User: The target is a DUF6894 domain-containing protein from Bradyrhizobium.

Target sequence: MPRYFFDLLEGDILAVDEEGLELSSLRAVQAGAAKSLADMARDAVHSFPPATGQHNMAIEVRDVCGPLMQVKFSFEVERLRA

Starting nanobody: DVQLVESGGGLVQAGGSLGLSCAASGTISRISAMGWYRQAPGKQREMVATSKGEGNTDYADSAKGRFTISRDNAKNTVYLQMNSLKPEDTAVYYCNYEAIRVLKPPKDYWGQGTQVTVSS

Co-folded model of the target and the binder:
């Protein structure tokens, strides 16, 4: 089975996946990355500052040929009233 | 690679106090738990205290009321304040960080350990 690497990008922090994981299809890769990011994002929103701004997280999937896809989460609070 | 570095161990008389700290030498992206474990000669490593964040702490029965775990999230540092120390607290103390990984079980990081010796 192909081996895929799931790097986590959160703000200025990059967590490199040096071990990787063997998965049988690109559907499993995308679904797994998206679910993982959604779970992490749900937990992370408790830590975001209450002020306006944008917070970004992403999982970059790599294979032996290099970067393959990115799954991104963006959280932004915009005040519409004073 | 990330290494955990414990400090604060040493020799102390029974009834005394000692504070341990542990800091990571690199960046760990998502830490779900921090904790302290200890291992006395001839015994298995045992949990002393764990913290999963705000108010979510757990202590071994032998540590309750005497030891306090705390963490500084800005520095990714965990502390163990040990009061009313007894000779039976003599052990190597290890810090543990649990980091969330994508599509894998959380990864445990362990320190090299710091010796705490309590004399009578």
């Amino acid at each position: 089975m192909p081996r895929y690497f799931f790097d986590l990008l959160e703000g200025d922090i990059l967590a490199v996946d040096e071990e990787g994981l063997e998965l049988s299809s690109l559907r499993a890769v995308q679904a797994g990355a998206a679910k993982s990011l959604a779970d992490m994002a749900r937990d992370a929103v408790h830590s975001f500052p209450p002020a306006t701004g944008q917070h970004n997280m992403a999982i970059e999937v790599r294979d032996v040929c290099g970067p393959l896809m990115q799954v991104k989460f963006s959280f932004e609070v915009e005040r519409l009233r004073a | 690679d990330v290494q955990l570095v414990e400090s604060g161990g040493g020799l102390v008389q029974a009834g005394g106090s000692l504070g341990l700290s542990c800091a990571a030498s690199g960046t760990i992206s998502r830490i779900s738990a921090m904790g302290w474990y200890r291992q006395a000669p001839g015994k298995q490593r045992e949990m002393v205290a764990t913290s999963k964040g705000e108010g979510n702490t757990d202590y071994a029965d032998s540590a309750k009321g005497r030891f306090t775990i705390s963490r500084d999230n800005a520095k990714n540092t965990v502390y163990l304040q040990m009061n009313s120390l007894k000779p039976e607290d003599t052990a190597v103390y290890y810090c543990n960080y649990e980091a969330i990984r994508v599509l894998k079980p959380p990864k445990d990081y362990w320190g090299q350990g710091t010796q705490v010796t309590v004399s009578s």

Reply: Every structure and outcome here is a computed prediction, with no experiment to confirm it.

User: What do Arg30→Ile in the nanobody's CDR1 and Val102→Lys in its CDR3 do?

Reply: Predicted binding is much weaker. Originally, Arg30 touches target Leu8 and forms a salt bridge with Glu10, while Val102 rests against target Phe6 and Ile59. The mutant cannot be placed reliably, perhaps because it loses a charge pair and brings a charge to a hydrophobic patch.

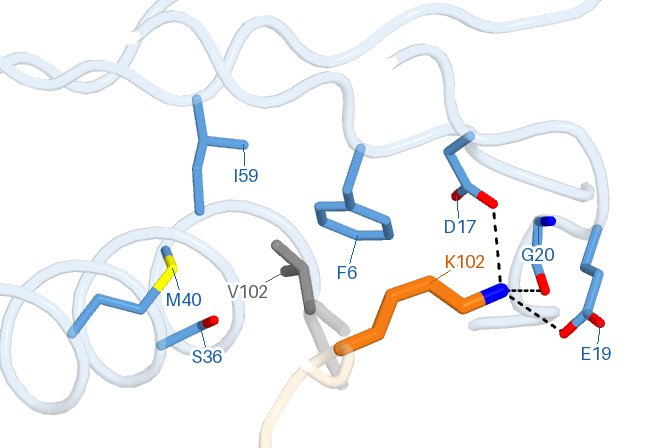
Val102→Lys near target Phe6, Ser36 and Ile59, with the old side chain gray, the new one orange and target residues blue. The close-ups each come from a single predicted structure, whose polar contacts are dashed; the text goes by what most predictions agree on, which may be fewer bonds.

User: What about Arg101→Lys with Val102→Lys?

Reply: This also gives much weaker predicted binding than the start. Arg101 pairs with target Glu19, which lysine could in principle do too. That casts suspicion on Lys102, but the pose is uncertain and neither mutation is isolated.

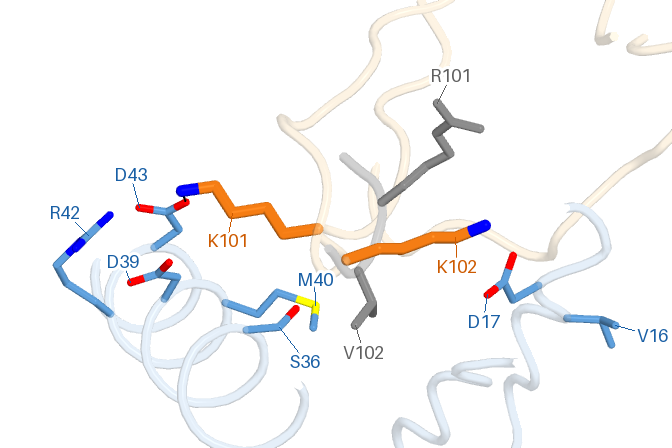
Val102→Lys and Arg101→Lys, with target Asp17, Met40 and Asp43.

User: And Arg101→Tyr, Val102→Tyr and Leu103→Tyr?

Reply: Predicted binding weakens sharply, and no clear pose emerges. In the starting design, Leu103 fits against target Phe6, Leu21 and Gly32. Consecutive aromatic rings may crowd this surface, and Tyr101 lacks the charge to pair with target Glu19.

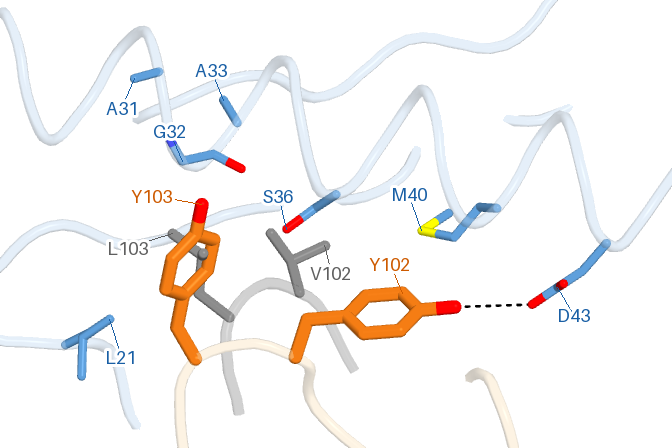
Leu103→Tyr and Val102→Tyr, with target Leu21, Gly32 and Met40.

User: How does Val102→Met with Leu103→Thr fare?

Reply: It is predicted to bind far more weakly, with no dependable placement. Methionine may be too long for valine's spot by target Phe6 and Ile59, while small, polar threonine probably covers less of the neighboring hydrophobic surface than leucine.

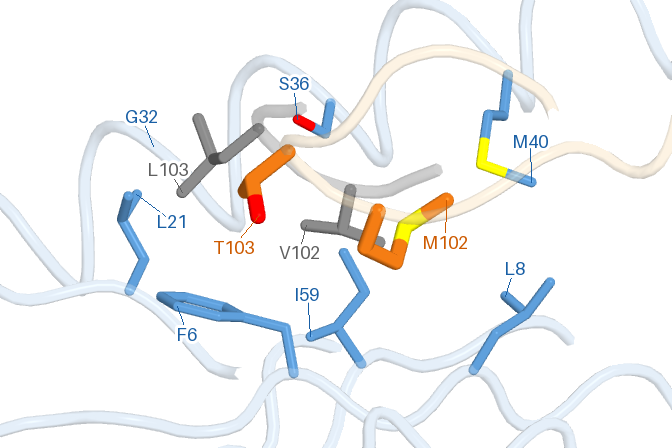
Val102→Met and Leu103→Thr, with target Phe6, Leu21 and Ile59.

User: What happens with Val102→Leu and Lys104→Ile?

Reply: Predicted binding is much weaker. Lys104 originally pairs with target Asp17 and lies against Gly20. Isoleucine removes that charge, and leucine changes the shape at 102, but without a trustworthy pose either could be responsible.

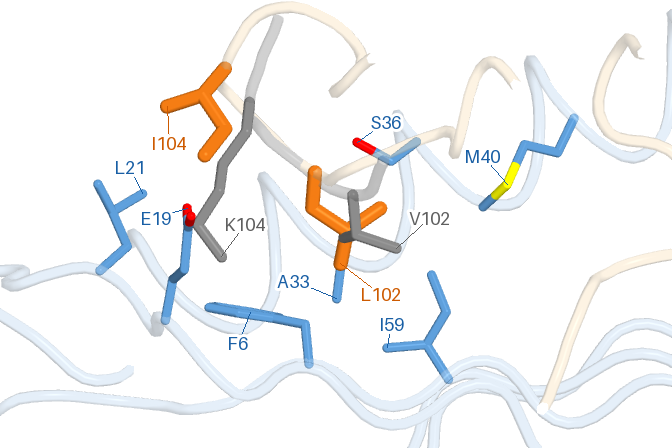
Val102→Leu and Lys104→Ile, with target Phe6, Glu19 and Ile59.

User: And Thr27→Met, Arg101→Asn and Val102→Met?

Reply: They leave predicted binding far weaker. Thr27 originally touches target Ile13, but the new contacts are unresolved. Losing arginine's salt bridge to target Glu19 and lengthening residue 102 are both plausible costs.

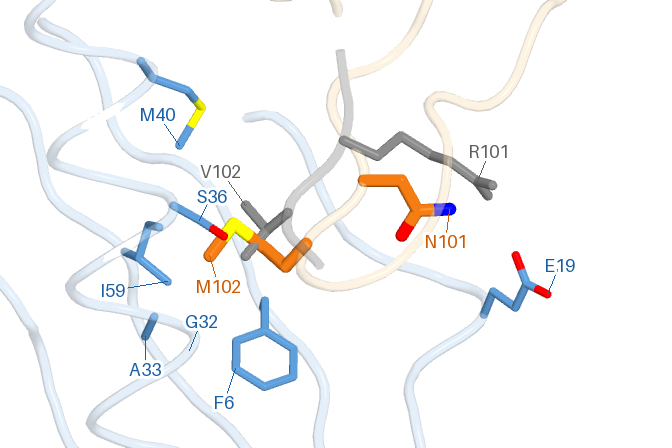
Val102→Met and Arg101→Asn, with target Phe6, Glu19 and Ile59.

User: What about Ser29→Asn with Val102→Glu?

Reply: Much weaker binding is predicted, with no settled pose. Ser29 only grazes target Leu8, Ile13 and Ala15, so the likelier problem is a carboxylate where valine meets target Phe6 and Ile59.

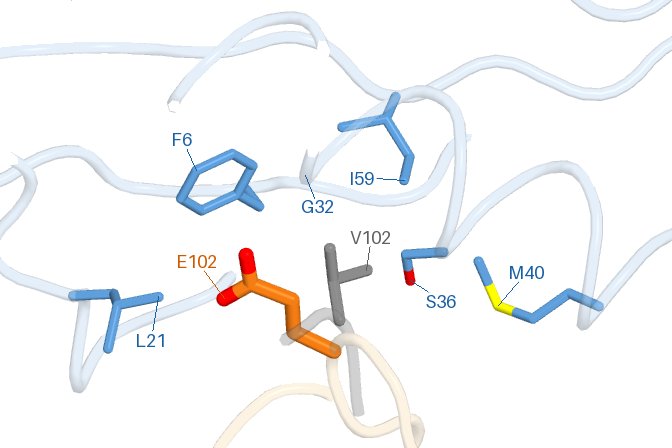
Val102→Glu, with target Phe6, Met40 and Ile59.

User: How do Arg30→His, Val102→Ser and Lys104→Val compare?

Reply: Predicted binding is far weaker, so the start remains the current lead. The mutations remove the charges paired with target Glu10 and Asp17 and make residue 102 polar. Any of these could matter, as the new placement is unclear.

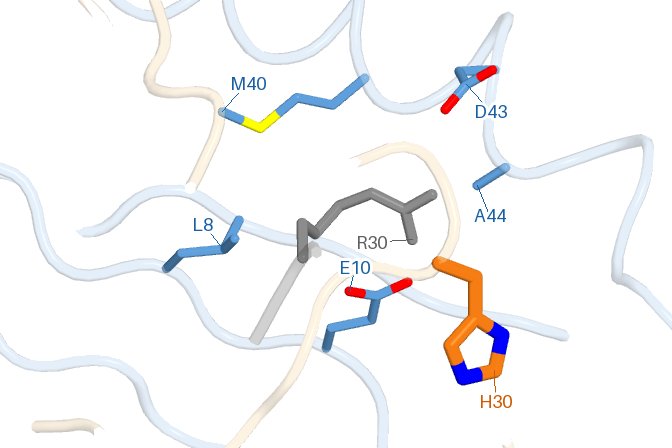
Arg30→His laid onto the earlier pose, with target Leu8 and Glu10.

User: What do Ser29→Leu, Ile31→Thr and, in CDR2, Asn56→Asp do?

Reply: Predicted binding is stronger, and this becomes the current lead. The pose shifts, and Thr27 loses its packing against target Ile13. Thr31 brushes target Met40 and Met57, where isoleucine had no consistent contact, and neither Leu29 nor Asp56 has a steady partner. These contacts do not explain the gain.

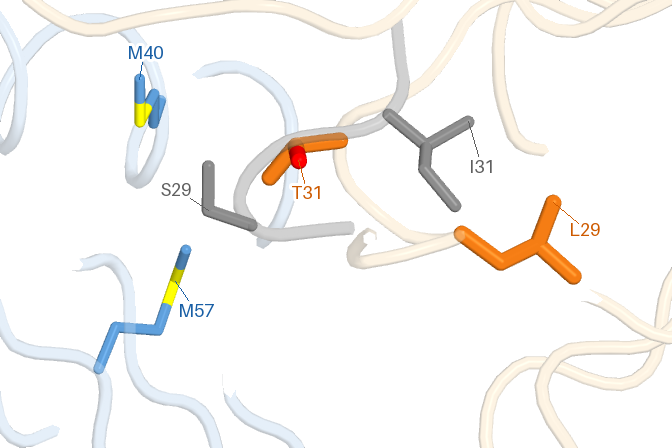
Ser29→Leu and Ile31→Thr, with target Met40 and Met57 and the old binder laid onto the new pose.

User: On that lead, what about Gly26→Glu, Thr27→Phe and Leu103→Gln?

Reply: Predicted binding is weaker. Glu26 gives up glycine's faint contact with target Leu14 and Ala15, while Phe27 settles against target Ile13. Gln103 still meets target Leu21 and Gly32 but loses Phe6, suggesting that an amide suits this patch less well than leucine.

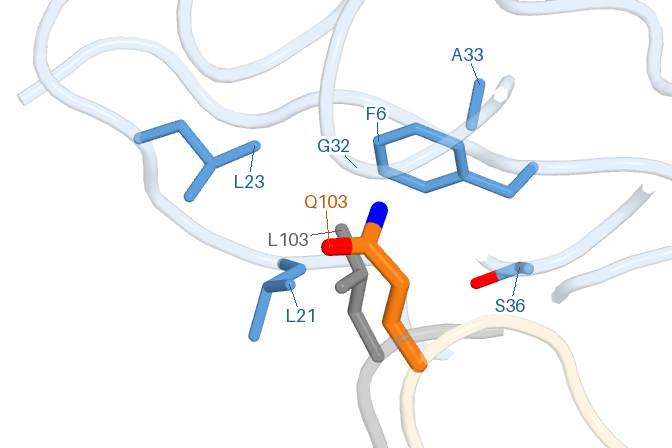
Leu103→Gln, with target Phe6, Leu21 and Gly32.

User: And Thr31→Val, Arg101→His and Leu103→Asn?

Reply: The prediction is much weaker binding, without a reliable pose. Thr31 has little contact to lose. More probably, mostly neutral histidine cannot replace arginine at target Glu19, and asparagine is too polar for target Phe6 and Leu21.

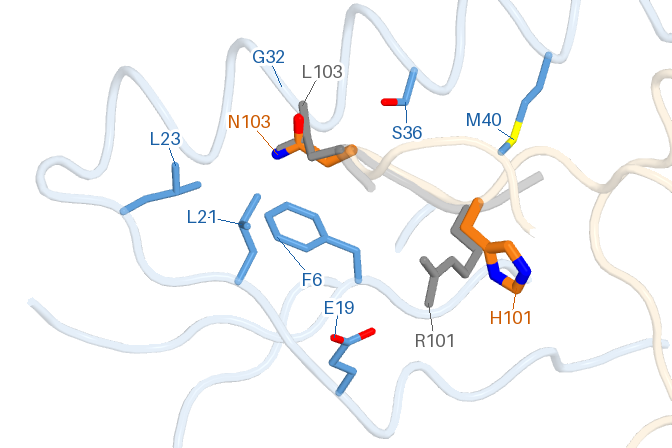
Leu103→Asn and Arg101→His, with target Phe6, Glu19 and Leu21.

User: What happens with Thr31→Ile and Lys104→Val?

Reply: Predicted binding strengthens, making this the current lead. The restored Ile31 lies against target Glu10 and Ala44, with a backbone hydrogen bond to Glu10. Val104 trades the salt bridge to target Asp17 for contact with Leu21. Added packing may outweigh the lost charge pair, though neither mutation can be credited alone.

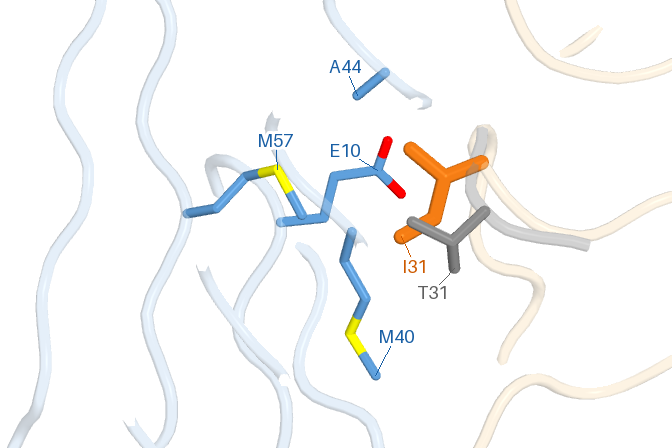
Thr31→Ile, with target Glu10, Met40 and Ala44.

User: How about Leu29→Val, Gly53→Phe and Ile100→Val?

Reply: Binding is predicted to be much weaker, and the pose becomes uncertain. In the current lead, Leu29 touches target Ala15 and Ile100 touches target Met40, so the shorter valines may fall short. Gly53 in CDR2 skims target Ser47, where a ring may not fit.

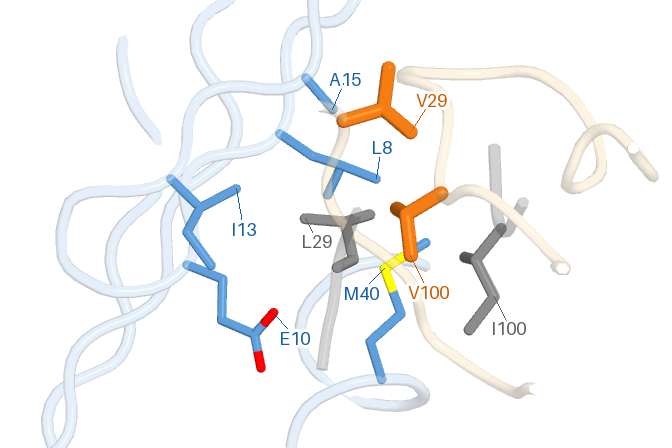
Leu29→Val and Ile100→Val laid onto the earlier pose, with target Ala15 and Met40.

User: What do Leu29→Pro and Ile31→Phe do?

Reply: They make predicted binding much weaker. Pro29 retains contact with target Ala15, and Phe31 reaches target Met40 and Met57 but loses the backbone hydrogen bond to Glu10. Meanwhile, Val102 loses target Ile59 and Leu103 loses target Phe6, suggesting that reshaping CDR1 unsettles CDR3.

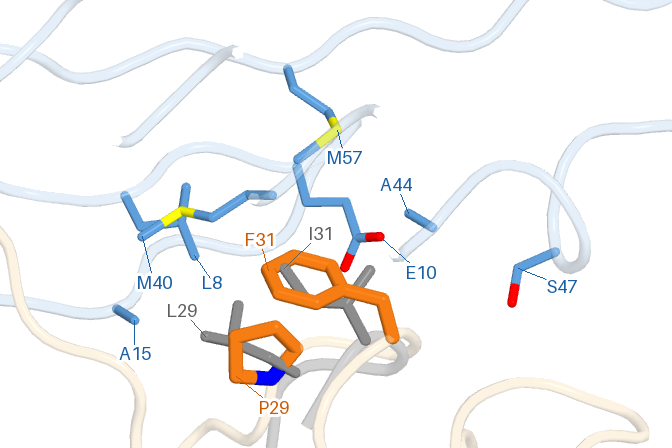
Ile31→Phe and Leu29→Pro, with target Glu10, Ala15 and Met57.

User: And Ile28→Met with Arg101→Lys?

Reply: Predicted binding is far weaker. Met28 makes fuller contact with target Ile13, while Lys101 pairs with target Asp17 instead of Glu19. The pose shifts: Thr27 and Leu29 leave target Ala15, and Arg30 loses its backbone hydrogen bond to target Glu10. Binder Asp1 gains a backbone hydrogen bond to target Glu18, but their like charges sit close. Keeping the charge at 101 may not be enough to keep the geometry.

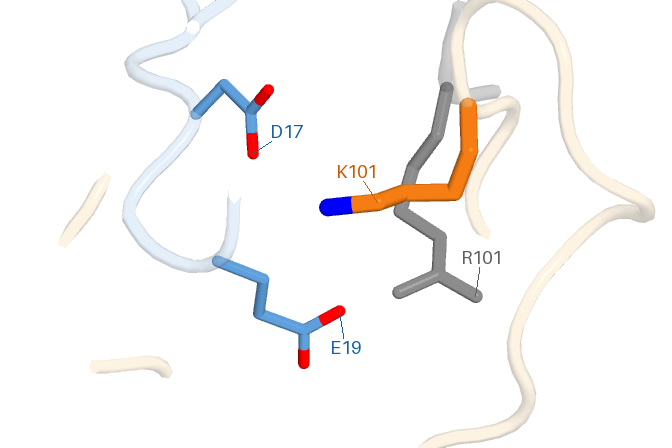
Arg101→Lys, with target Asp17 and Glu19.

User: What about Ile100→Lys, Leu103→Ile and Val104→Lys?

Reply: Stronger binding is predicted, and this design becomes the current lead. Lys100 keeps contact with target Met40 and adds a salt bridge to Asp43. Ile103 preserves leucine's packing and gains a backbone hydrogen bond to target Ser36. Lys104 still touches target Leu21, now also pairing with Glu19 and hydrogen bonding to the backbone of Gly20.

Elsewhere, binder Arg30, Ile31 and Asp56 gain packing against target Ile13, Phe48 and Ser47, respectively. Lysine plausibly suits both its sites because its hydrocarbon stem packs while its tip reaches an acid, but the gain belongs to the mutations together.

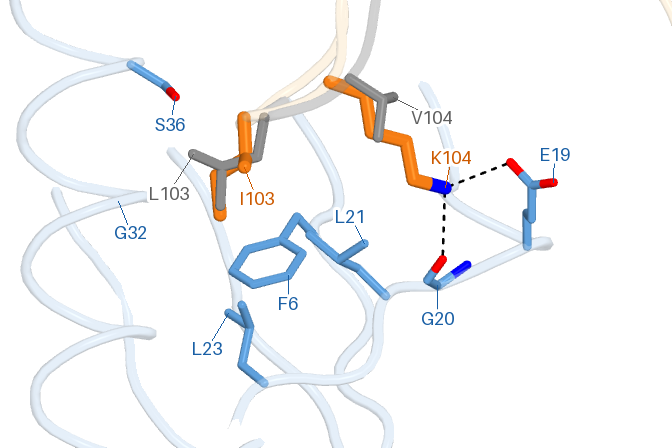
Leu103→Ile and Val104→Lys, with target Phe6, Glu19, Leu21 and Ser36.

User: How do Ile31→Tyr, Ile103→Phe and Lys104→Arg fare?

Reply: Predicted binding is weaker. Tyr31 adds target Leu8 and Met57 and hydrogen bonds to Glu10 and His55, but loses Phe48 and the backbone bond to Glu10. Phe103 adds target Leu23 but loses the bond to Ser36. Arg104 switches from target Glu19 to Asp17 and leaves Leu21. Although Ile28 gains target Leu8 and Leu9, Thr27 and Leu29 lose their packing, so the larger side chains may displace the loops.

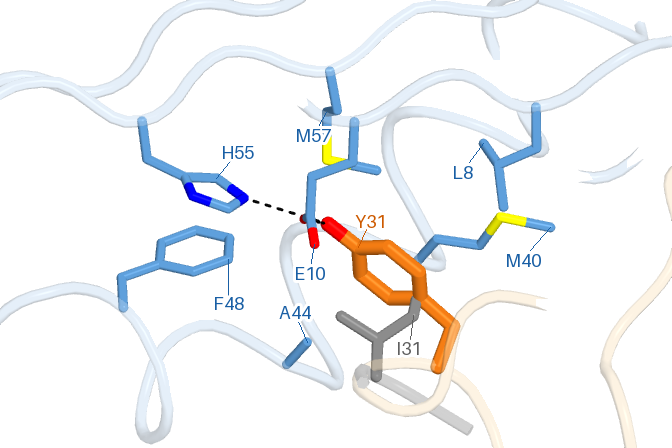
Ile31→Tyr, with target Glu10, Phe48, His55 and Met57.

User: Which design is best overall?

Reply: The one carrying Ser29→Leu, Asn56→Asp, Ile100→Lys and Leu103→Ile, with Ile31 and Lys104 back as they began. Its predicted binding is much stronger than the start's, and its interface is modelled with confidence.

Final sequence: DVQLVESGGGLVQAGGSLGLSCAASGTILRISAMGWYRQAPGKQREMVATSKGEGDTDYADSAKGRFTISRDNAKNTVYLQMNSLKPEDTAVYYCNYEAKRVIKPPKDYWGQGTQVTVSS

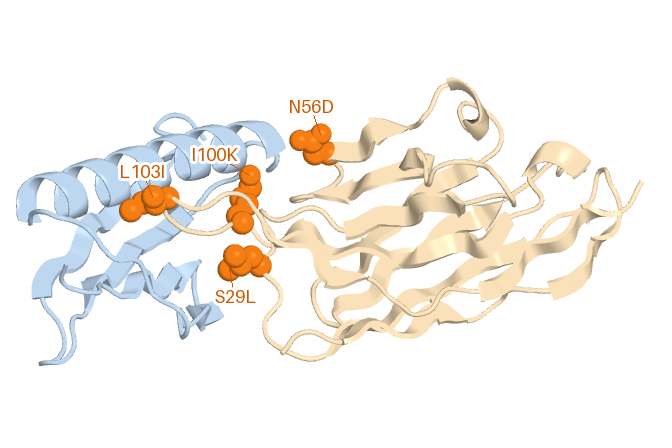
The final complex, with the target pale blue, the binder pale orange and side chains that differ from the start as orange spheres.

User: What does this target want from a binder?

Reply: The predictions favor a CDR3 with a compact hydrophobic center and positive flanks. Val102 and Ile103 together cover target Phe6, Leu21, Gly32 and Ile59. Lys100 pairs with target Asp43, while Arg101 and Lys104 pair with target Glu19. The charge at 104 seems negotiable, since valine appears there in an improved design.

In CDR1, they favor Leu29 against target Leu8 and Ala15, and Arg30 and Ile31 making backbone hydrogen bonds to target Glu10, with the isoleucine against target Met40, Ala44 and Phe48. In CDR2, Glu54 and Asp56 hydrogen bond to target Ser47.

They disfavor replacing Arg30, Arg101 or Val102, polar residues at 103, and aromatic rings at 31 or 103. All of these changes come alongside other mutations, so each preference is an inference.